# Recognizing an acidic surface on acyl carrier protein

A surface crowded with carboxylates poses a chemical problem: any binder that displaces their water must offer charges or hydrogen bonds in return, while also fitting the nonpolar side chains between them. An antibody Fv faced such a site on the helices and loops of an acyl carrier protein from Bacteroidota. All structures and binding effects described here were computed, and none was measured.

Target sequence: MTKEEVIKKVDAFLIDEFEIEADQIKPDANFKDDLEIESLDFVDIVVIIEREFGFKVKGEEMTHIRQLSDLYDYIEEQVKVHS

Starting Fv: VH: EVQLVESGGGLVQPGGSLRLSCAASGFFLRYVSINWVRQAPGKGLEWVGEIRGKRKKFTTHYAESVKGRFTISRDDSKNSLYLQMNSLKTEDTAVYYCARREVPTGTRVPSGSYLAPWGQGTTVTVSS VL: DIVMTQTPLSLSVTPGQPASISCKSSQSLLHSKGINLLNWVLQKPGQSPQRLIYEASNRFSGVPDRFSGSGSGTDFTLKISRVEAEDVGVYYCMQSLTLITFGQGTKLEIK

Folding the sequences together gives this model.
Amino acid sequence: MTKEEVIKKVDAFLIDEFEIEADQIKPDANFKDDLEIESLDFVDIVVIIEREFGFKVKGEEMTHIRQLSDLYDYIEEQVKVHS
Amino acid sequence: EVQLVESGGGLVQPGGSLRLSCAASGFFLRYVSINWVRQAPGKGLEWVGEIRGKRKKFTTHYAESVKGRFTISRDDSKNSLYLQMNSLKTEDTAVYYCARREVPTGTRVPSGSYLAPWGQGTTVTVSS
Amino acid sequence: DIVMTQTPLSLSVTPGQPASISCKSSQSLLHSKGINLLNWVLQKPGQSPQRLIYEASNRFSGVPDRFSGSGSGTDFTLKISRVEAEDVGVYYCMQSLTLITFGQGTKLEIK
């Protein structure tokens, strides 16, 4: 799975399942400040990631995710490791 | 799979109350807008009301025909929402659907363009 | 409130012939981003409503290409180029610009 395919899938579920506006979707968007996604919402995001990408997420691996590009990079790496 | 299931319909007398449920699977209700739509026997679709998701602070809107009598609420722990119907009238007799407001993938229109999925409906009969 | 008016309210069509349904809104449905927030919904006998067309002219996946939507602003049309038996049901236009309003519905029957 390419980085571009990861980005498309992530952007799609943010729009479809969190009603985030397409013009808010930027690599440097901060989850809390720009996207209004709180720490507890990440529990739900983990469920969606596991569903869409087929790998198990560990909570300690998510502590570094602050902006959208962090999530893209994390998922790309995990897809490679678990492929 | 993305799915909505209504329940709680039944027979009630005029002036009575009834609570309908809408349970979601495959997505989280608290982030999206859900609408109630009803259809009286042999009649067309009528929008009843909506509850917006977390980003819109769970605001609700109602059709004038039900305002003050119907209330939409949610229970995130059950991924469900409810339609509380009070002071029921015979003209409230209908099949009640819940439906998610969705924006087509790739569109830039922010407020949702259509309703999908729809539940199978639950029947409310208000009769003496 | 935006009022949606459909004509005709009932249509009886010989299989293989075209059908056309008009939907008029009391206010323009053209969003500031240049998109008409008009949808067409089909309710087949005994079924829940199902999506058909969004943004006036775009078919959802799985909708046959014999269905086409057109129009802008306040005047919209749904056309079926060759009606088939499976097309029977009630067709609704639906605006989503300000809350949601449905047209009265158009019942399509086969002669």

HC and LC denote the binder's heavy and light chains, each numbered sequentially rather than by an antibody convention.

## HC F28H

HC Phe28, in CDR-H1, rested against Asp44, Val47 and Ile48 on a target helix. If histidine took its place, binding was predicted to fall sharply. The mutant could not be placed reliably on the target, but a smaller, more polar ring probably covered the valine and isoleucine poorly. The edit was dropped.

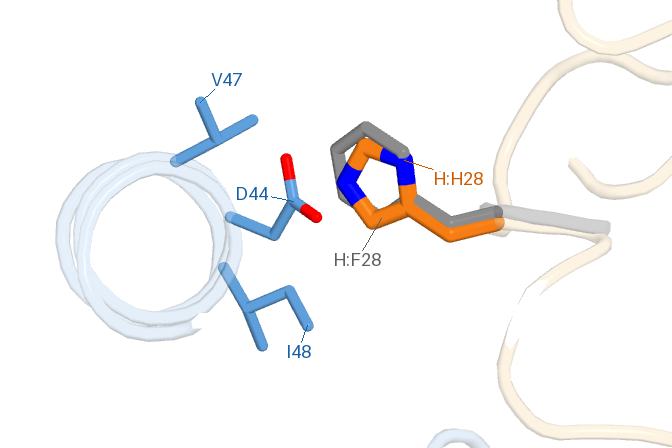
HC F28H is laid onto the earlier design's pose, with the old side chain gray, the new one orange, and target Asp44, Val47 and Ile48 blue. Here and below, any dashes link polar atoms that lie close in one sampled model; some don't hold up in repeat predictions, and the text doesn't count them.

## HC R55K+R108E

HC Arg55, in CDR-H2, lay against target Ile20, hydrogen-bonded to Gln24 and the Leu35 backbone, and paired with Glu36. HC Arg108, in CDR-H3, grazed target Ala22. Once R55K+R108E was introduced, the Fv became a much weaker predicted binder, and the pair was discarded.

No dependable complex emerged. Lysine may have failed to reproduce arginine's hydrogen bonds, and glutamate may have repelled the acidic surface, but this mutant could not separate those effects.

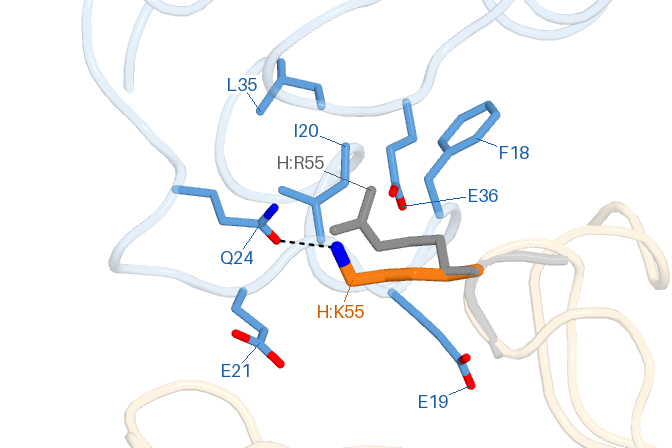
HC R55K is shown among target residues including Ile20, Gln24, Leu35 and Glu36.

## HC G26F

The backbone of HC Gly26, in CDR-H1, hydrogen-bonded to target Arg51. When G26F was tried, modelled binding held about steady. Phenylalanine only brushed Arg51, while HC Arg108 settled against target Ala22, so a loss and a gain may have cancelled. Glycine stayed.

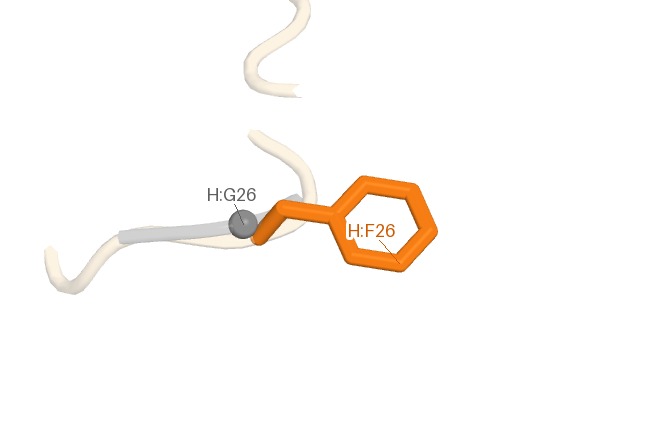
HC G26F is shown with no target residue close enough to draw.

## HC P110R

HC Pro110, in CDR-H3, sat against target Glu21. P110R gave a far worse binder in the prediction and was set aside. Its binding geometry was uncertain. Although arginine can pair with glutamate, proline's compact shape or its restraint of the loop probably mattered more.

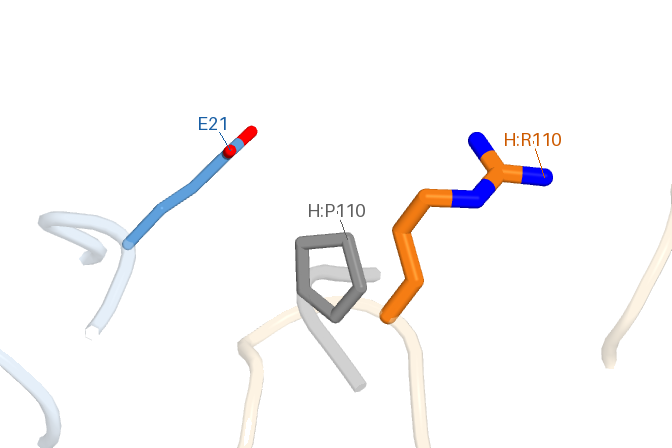
HC P110R is shown beside target Glu21.

## HC F28R+R52N

HC Phe28 covered target Asp44, Val47 and Ile48, and HC Arg52, in CDR-H2, formed a salt bridge with target Glu19. The computed effect of F28R+R52N was roughly neutral, and the starting Fv remained the best design so far.

HC Arg28 formed a salt bridge with target Asp44, and HC Lys54 gained a hydrogen bond to the target's Glu36 backbone. HC Asn52 made no lasting contact, and HC Ser33 lost its side-chain bond to target Glu19. The new polar contacts plausibly offset the lost bonds and nonpolar packing.

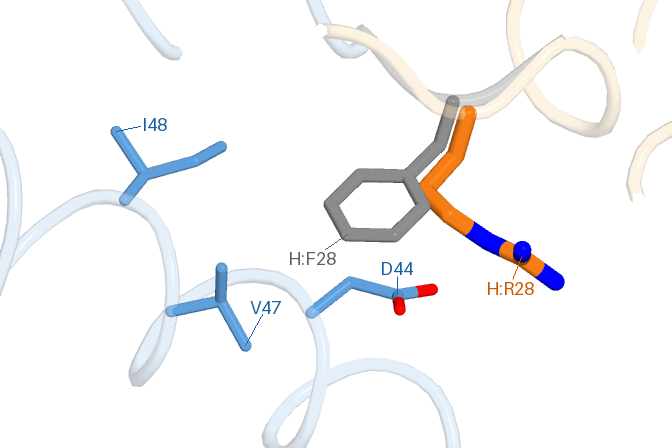
HC F28R is shown with target Asp44, Val47 and Ile48.

## HC R30Y

HC Arg30, in CDR-H1, formed a salt bridge with target Asp41. The R30Y mutant was expected to bind about as avidly as the best design so far, and was not kept. Tyrosine scarcely reached Asp41. The bridge may have been dispensable because HC Tyr31 and Lys54 also engaged that carboxylate.

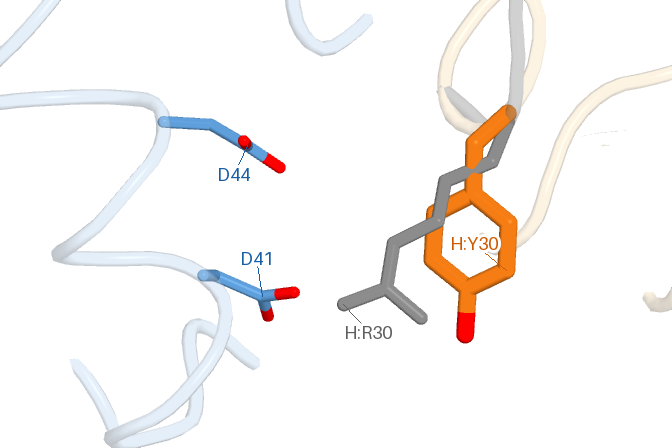
HC R30Y is shown near target Asp41 and Asp44.

## HC K54Y

HC Lys54 paired with the same target Asp41 from CDR-H2. If tyrosine replaced it, predicted binding dropped steeply, so lysine stayed. The mutant's contacts could not be assigned. Lost charge or aromatic bulk could have been responsible.

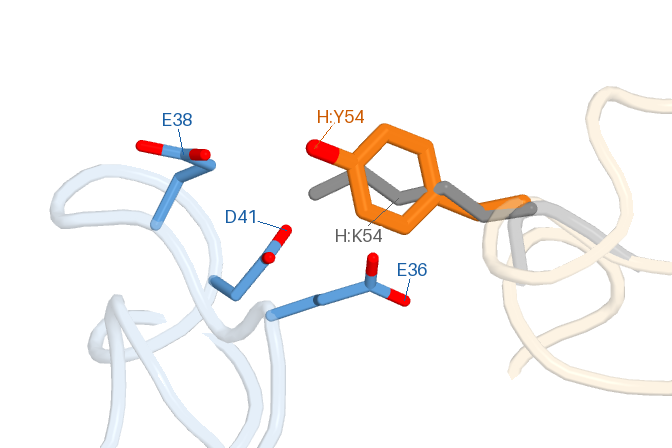
HC K54Y is shown with target Glu36, Glu38 and Asp41.

## HC V32A+T107V

HC Val32, in CDR-H1, nestled against target Glu17 and Glu19, while HC Thr107, in CDR-H3, skimmed target Ala22. Once V32A+T107V was introduced, the Fv became a far weaker binder in the model, and neither edit was retained. Its placement was unresolved. Alanine may have left a gap, although the threonine replacement could also have contributed.

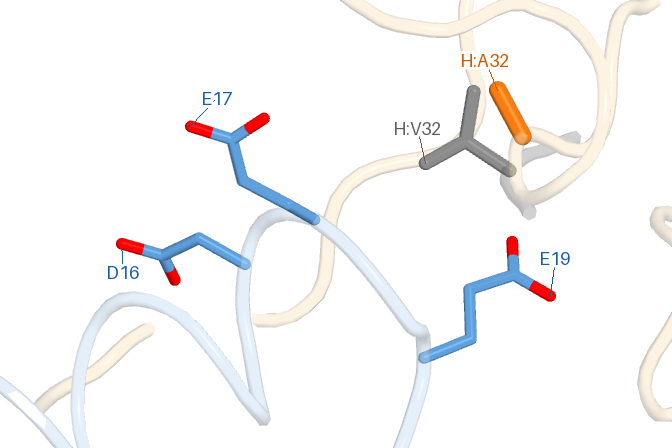
HC V32A is shown with target Asp16, Glu17 and Glu19.

## HC R108E

HC Arg108 made only glancing contact with target Ala22. When R108E was tried alone, modelled binding dropped, and the edit was rejected. Glutamate touched Ala22 just as lightly, so direct contacts did not explain the loss; longer-range repulsion might have. The larger loss with R55K+R108E suggested that HC Lys55 had carried its own cost.

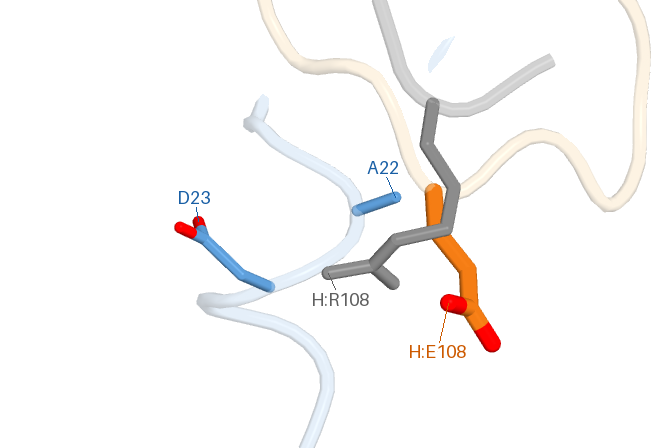
HC R108E is shown near target Ala22 and Asp23.

## HC P110K

This edit put lysine in place of HC Pro110, whose ring met target Glu21. P110K gave a worse predicted binder and was also dropped. No trustworthy arrangement was found. Both flexible cations had now fared worse than proline, again suggesting that shape outweighed charge here.

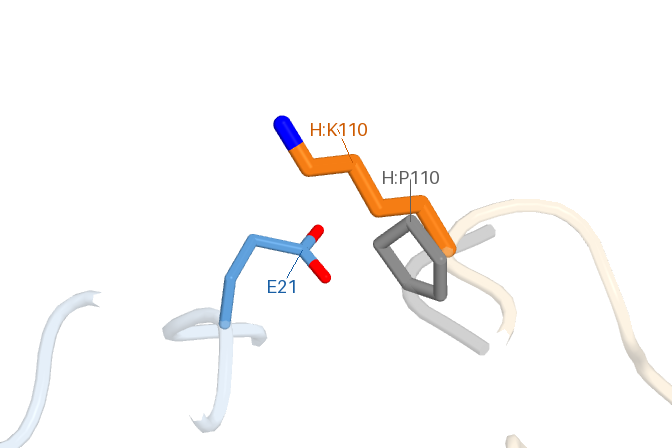
HC P110K is shown beside target Glu21.

## HC R55Q+S111P

HC Arg55 engaged target Ile20, Gln24, Leu35 and Glu36, whereas HC Ser111, in CDR-H3, had no persistent target contact. The predicted effect of R55Q+S111P was favorable, and this mutant became the best design so far.

Glutamine kept the Ile20 packing and the Leu35 backbone bond but gave up Gln24 and Glu36. Elsewhere, HC Lys54 bonded to the target's Glu36 backbone, HC Lys56 paired with target Glu21, and HC Glu102 no longer sat close to the like-charged target Asp16. HC Pro111 made no lasting contact but may have reshaped its loop. Neither edit could be credited alone.

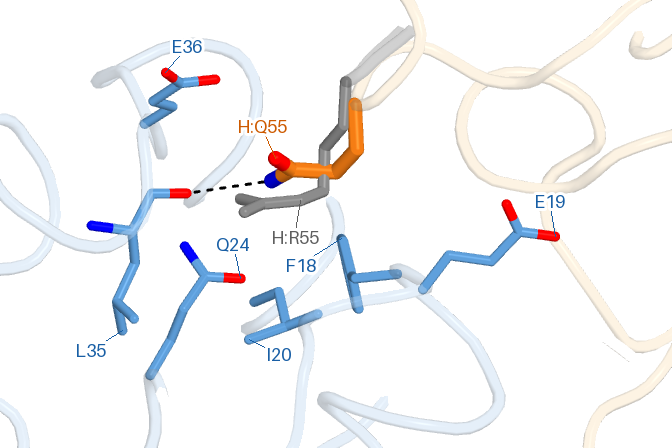
HC R55Q is shown among target residues including Ile20, Gln24, Leu35 and Glu36.

## HC G26F+Q55I

HC Gly26 now lightly touched target Glu17 and Arg51, and HC Gln55 met target Ile20 and the Leu35 backbone. The G26F+Q55I mutant was expected to bind far less avidly than the best design so far, and was discarded.

The modelled complex was unreliable. Isoleucine's side chain cannot hydrogen-bond, and G26F had been neutral earlier, so Q55I was the likelier cause, though the background had since changed.

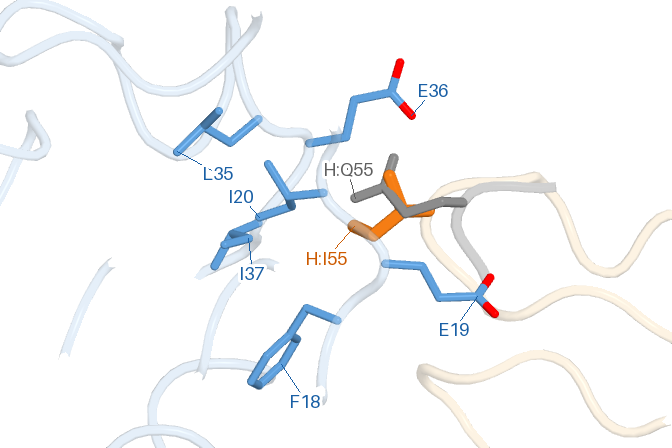
HC Q55I is shown among target residues including Ile20, Leu35 and Ile37.

## HC F28T+K54V

HC Phe28 still covered target Asp44, Val47 and Ile48, while HC Lys54 linked target Asp41 and the Glu36 backbone. If F28T+K54V was applied, computed binding fell greatly, so both original residues stayed. New contacts could not be established. The short, branched replacements probably lacked reach, and valine also lacked charge, but their shares of the loss were unknown.

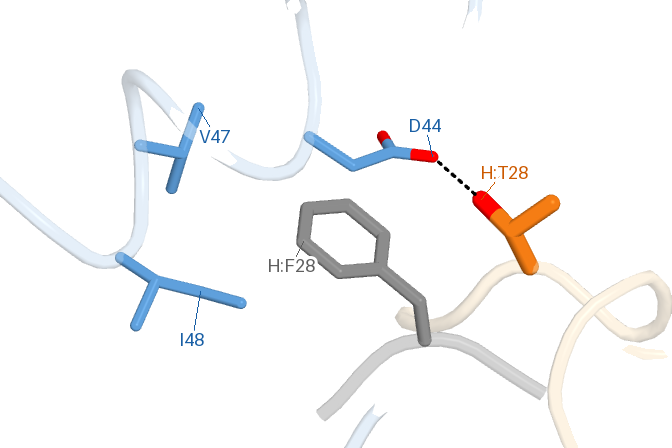
HC F28T is shown with target Asp44, Val47 and Ile48.

## HC S33T

At this stage HC Ser33, in CDR-H1, held target Glu19 through a backbone hydrogen bond only. Once S33T was introduced, the Fv became a tighter predicted binder, and the edit was carried forward. Threonine preserved that bond and also engaged Glu19 through its side chain. Its extra methyl group probably helped orient the hydroxyl toward the carboxylate.

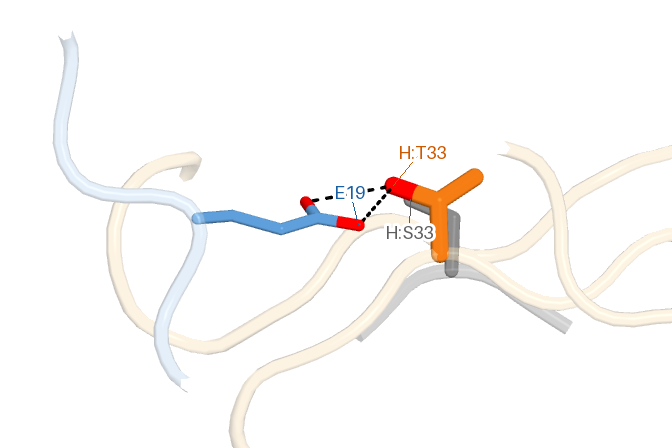
HC S33T is shown beside target Glu19.

## HC A116G

HC Ala116, in CDR-H3, had no stable contact with the target. When A116G was tried, modelled binding rose, and the edit was kept. Glycine made no stable contact either, but HC Arg100 gained a hydrogen bond to the target's Asp16 backbone, while HC Lys56 lost its bridge to target Glu21. The benefit was presumably indirect, perhaps arising from greater freedom at the loop's base.

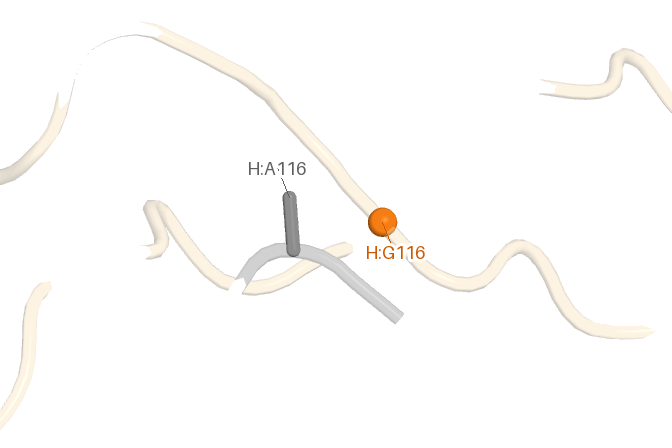
HC A116G is shown with no target residue near enough to draw.

## HC Y31G+T33N

HC Tyr31, in CDR-H1, lay against target Phe18, Asp41 and Asp44 and hydrogen-bonded to the aspartates; HC Thr33 held target Glu19. Y31G+T33N gave a far worse predicted binder and was rejected. No convincing binding mode remained. Glycine removed both ring and hydroxyl, and asparagine may have fitted Glu19 poorly, but neither edit was examined alone.

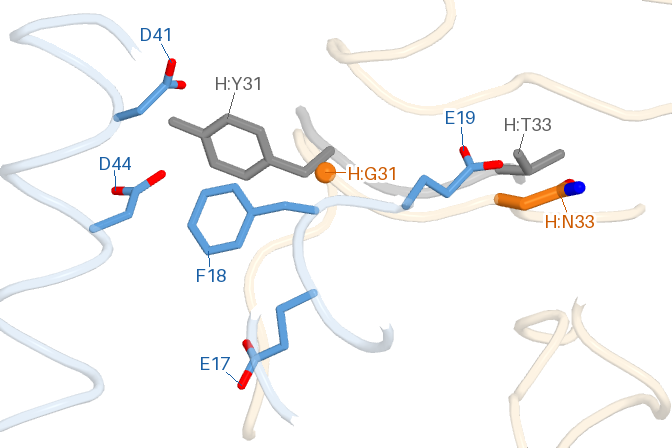
HC Y31G+T33N is shown with target Glu17, Phe18, Glu19, Asp41 and Asp44.

## HC S33T+R55Q+S111P+A116G

The best design overall carried these edits with an unchanged LC. It was predicted to bind far better than the starting Fv, through a confidently modelled interface.

Final Fv: VH: EVQLVESGGGLVQPGGSLRLSCAASGFFLRYVTINWVRQAPGKGLEWVGEIRGKQKKFTTHYAESVKGRFTISRDDSKNSLYLQMNSLKTEDTAVYYCARREVPTGTRVPPGSYLGPWGQGTTVTVSS VL: DIVMTQTPLSLSVTPGQPASISCKSSQSLLHSKGINLLNWVLQKPGQSPQRLIYEASNRFSGVPDRFSGSGSGTDFTLKISRVEAEDVGVYYCMQSLTLITFGQGTKLEIK

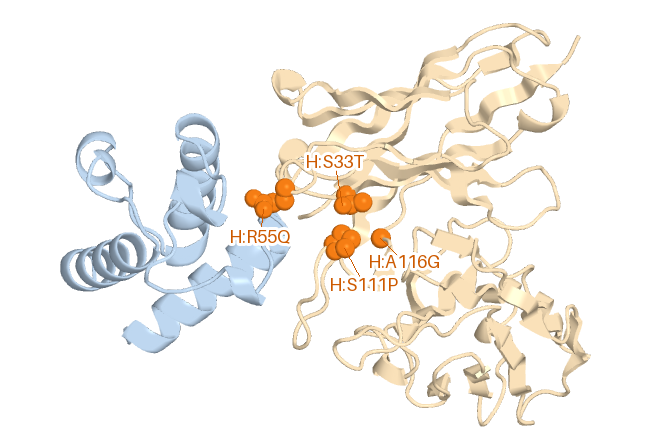
The whole final complex is shown with the target pale blue, the binder pale orange, and the side chains that differ from the start as orange spheres.

## What this target asked of a binder

The predictions favored cations and well-placed hydrogen-bond donors on the HC loops. HC Thr33 and Arg52 engaged target Glu19, HC Lys54 and the more replaceable Arg30 engaged target Asp41, and HC Lys57 paired with target Glu36. At target Asp16, HC Arg100 bonded to the backbone and HC Arg108 to the carboxylate, with Arg108 also resting on target Ala12 and Ile15.

They also favored close fit: HC Tyr31 against target Phe18, Asp41 and Asp44, HC Val32 against target Glu17, and rigid HC Pro110 against target Ile15, Glu19 and Glu21. HC Phe28 suited target Val47 and Ile48, although arginine there was tolerated alongside R52N. At HC position 55, neutral glutamine sufficed to meet target Ile20 and the Leu35 backbone.

The predictions argued against histidine at HC 28, tyrosine at HC 54, glutamate at HC 108 and long cations at HC 110. Less certainly, because the edits came in pairs, they argued against shrinking HC Phe28, Tyr31, Val32 or Lys54, and against asparagine at HC 33 or lysine or isoleucine at HC 55. Even on this acidic surface, positive charge appeared useful only where the geometry suited it.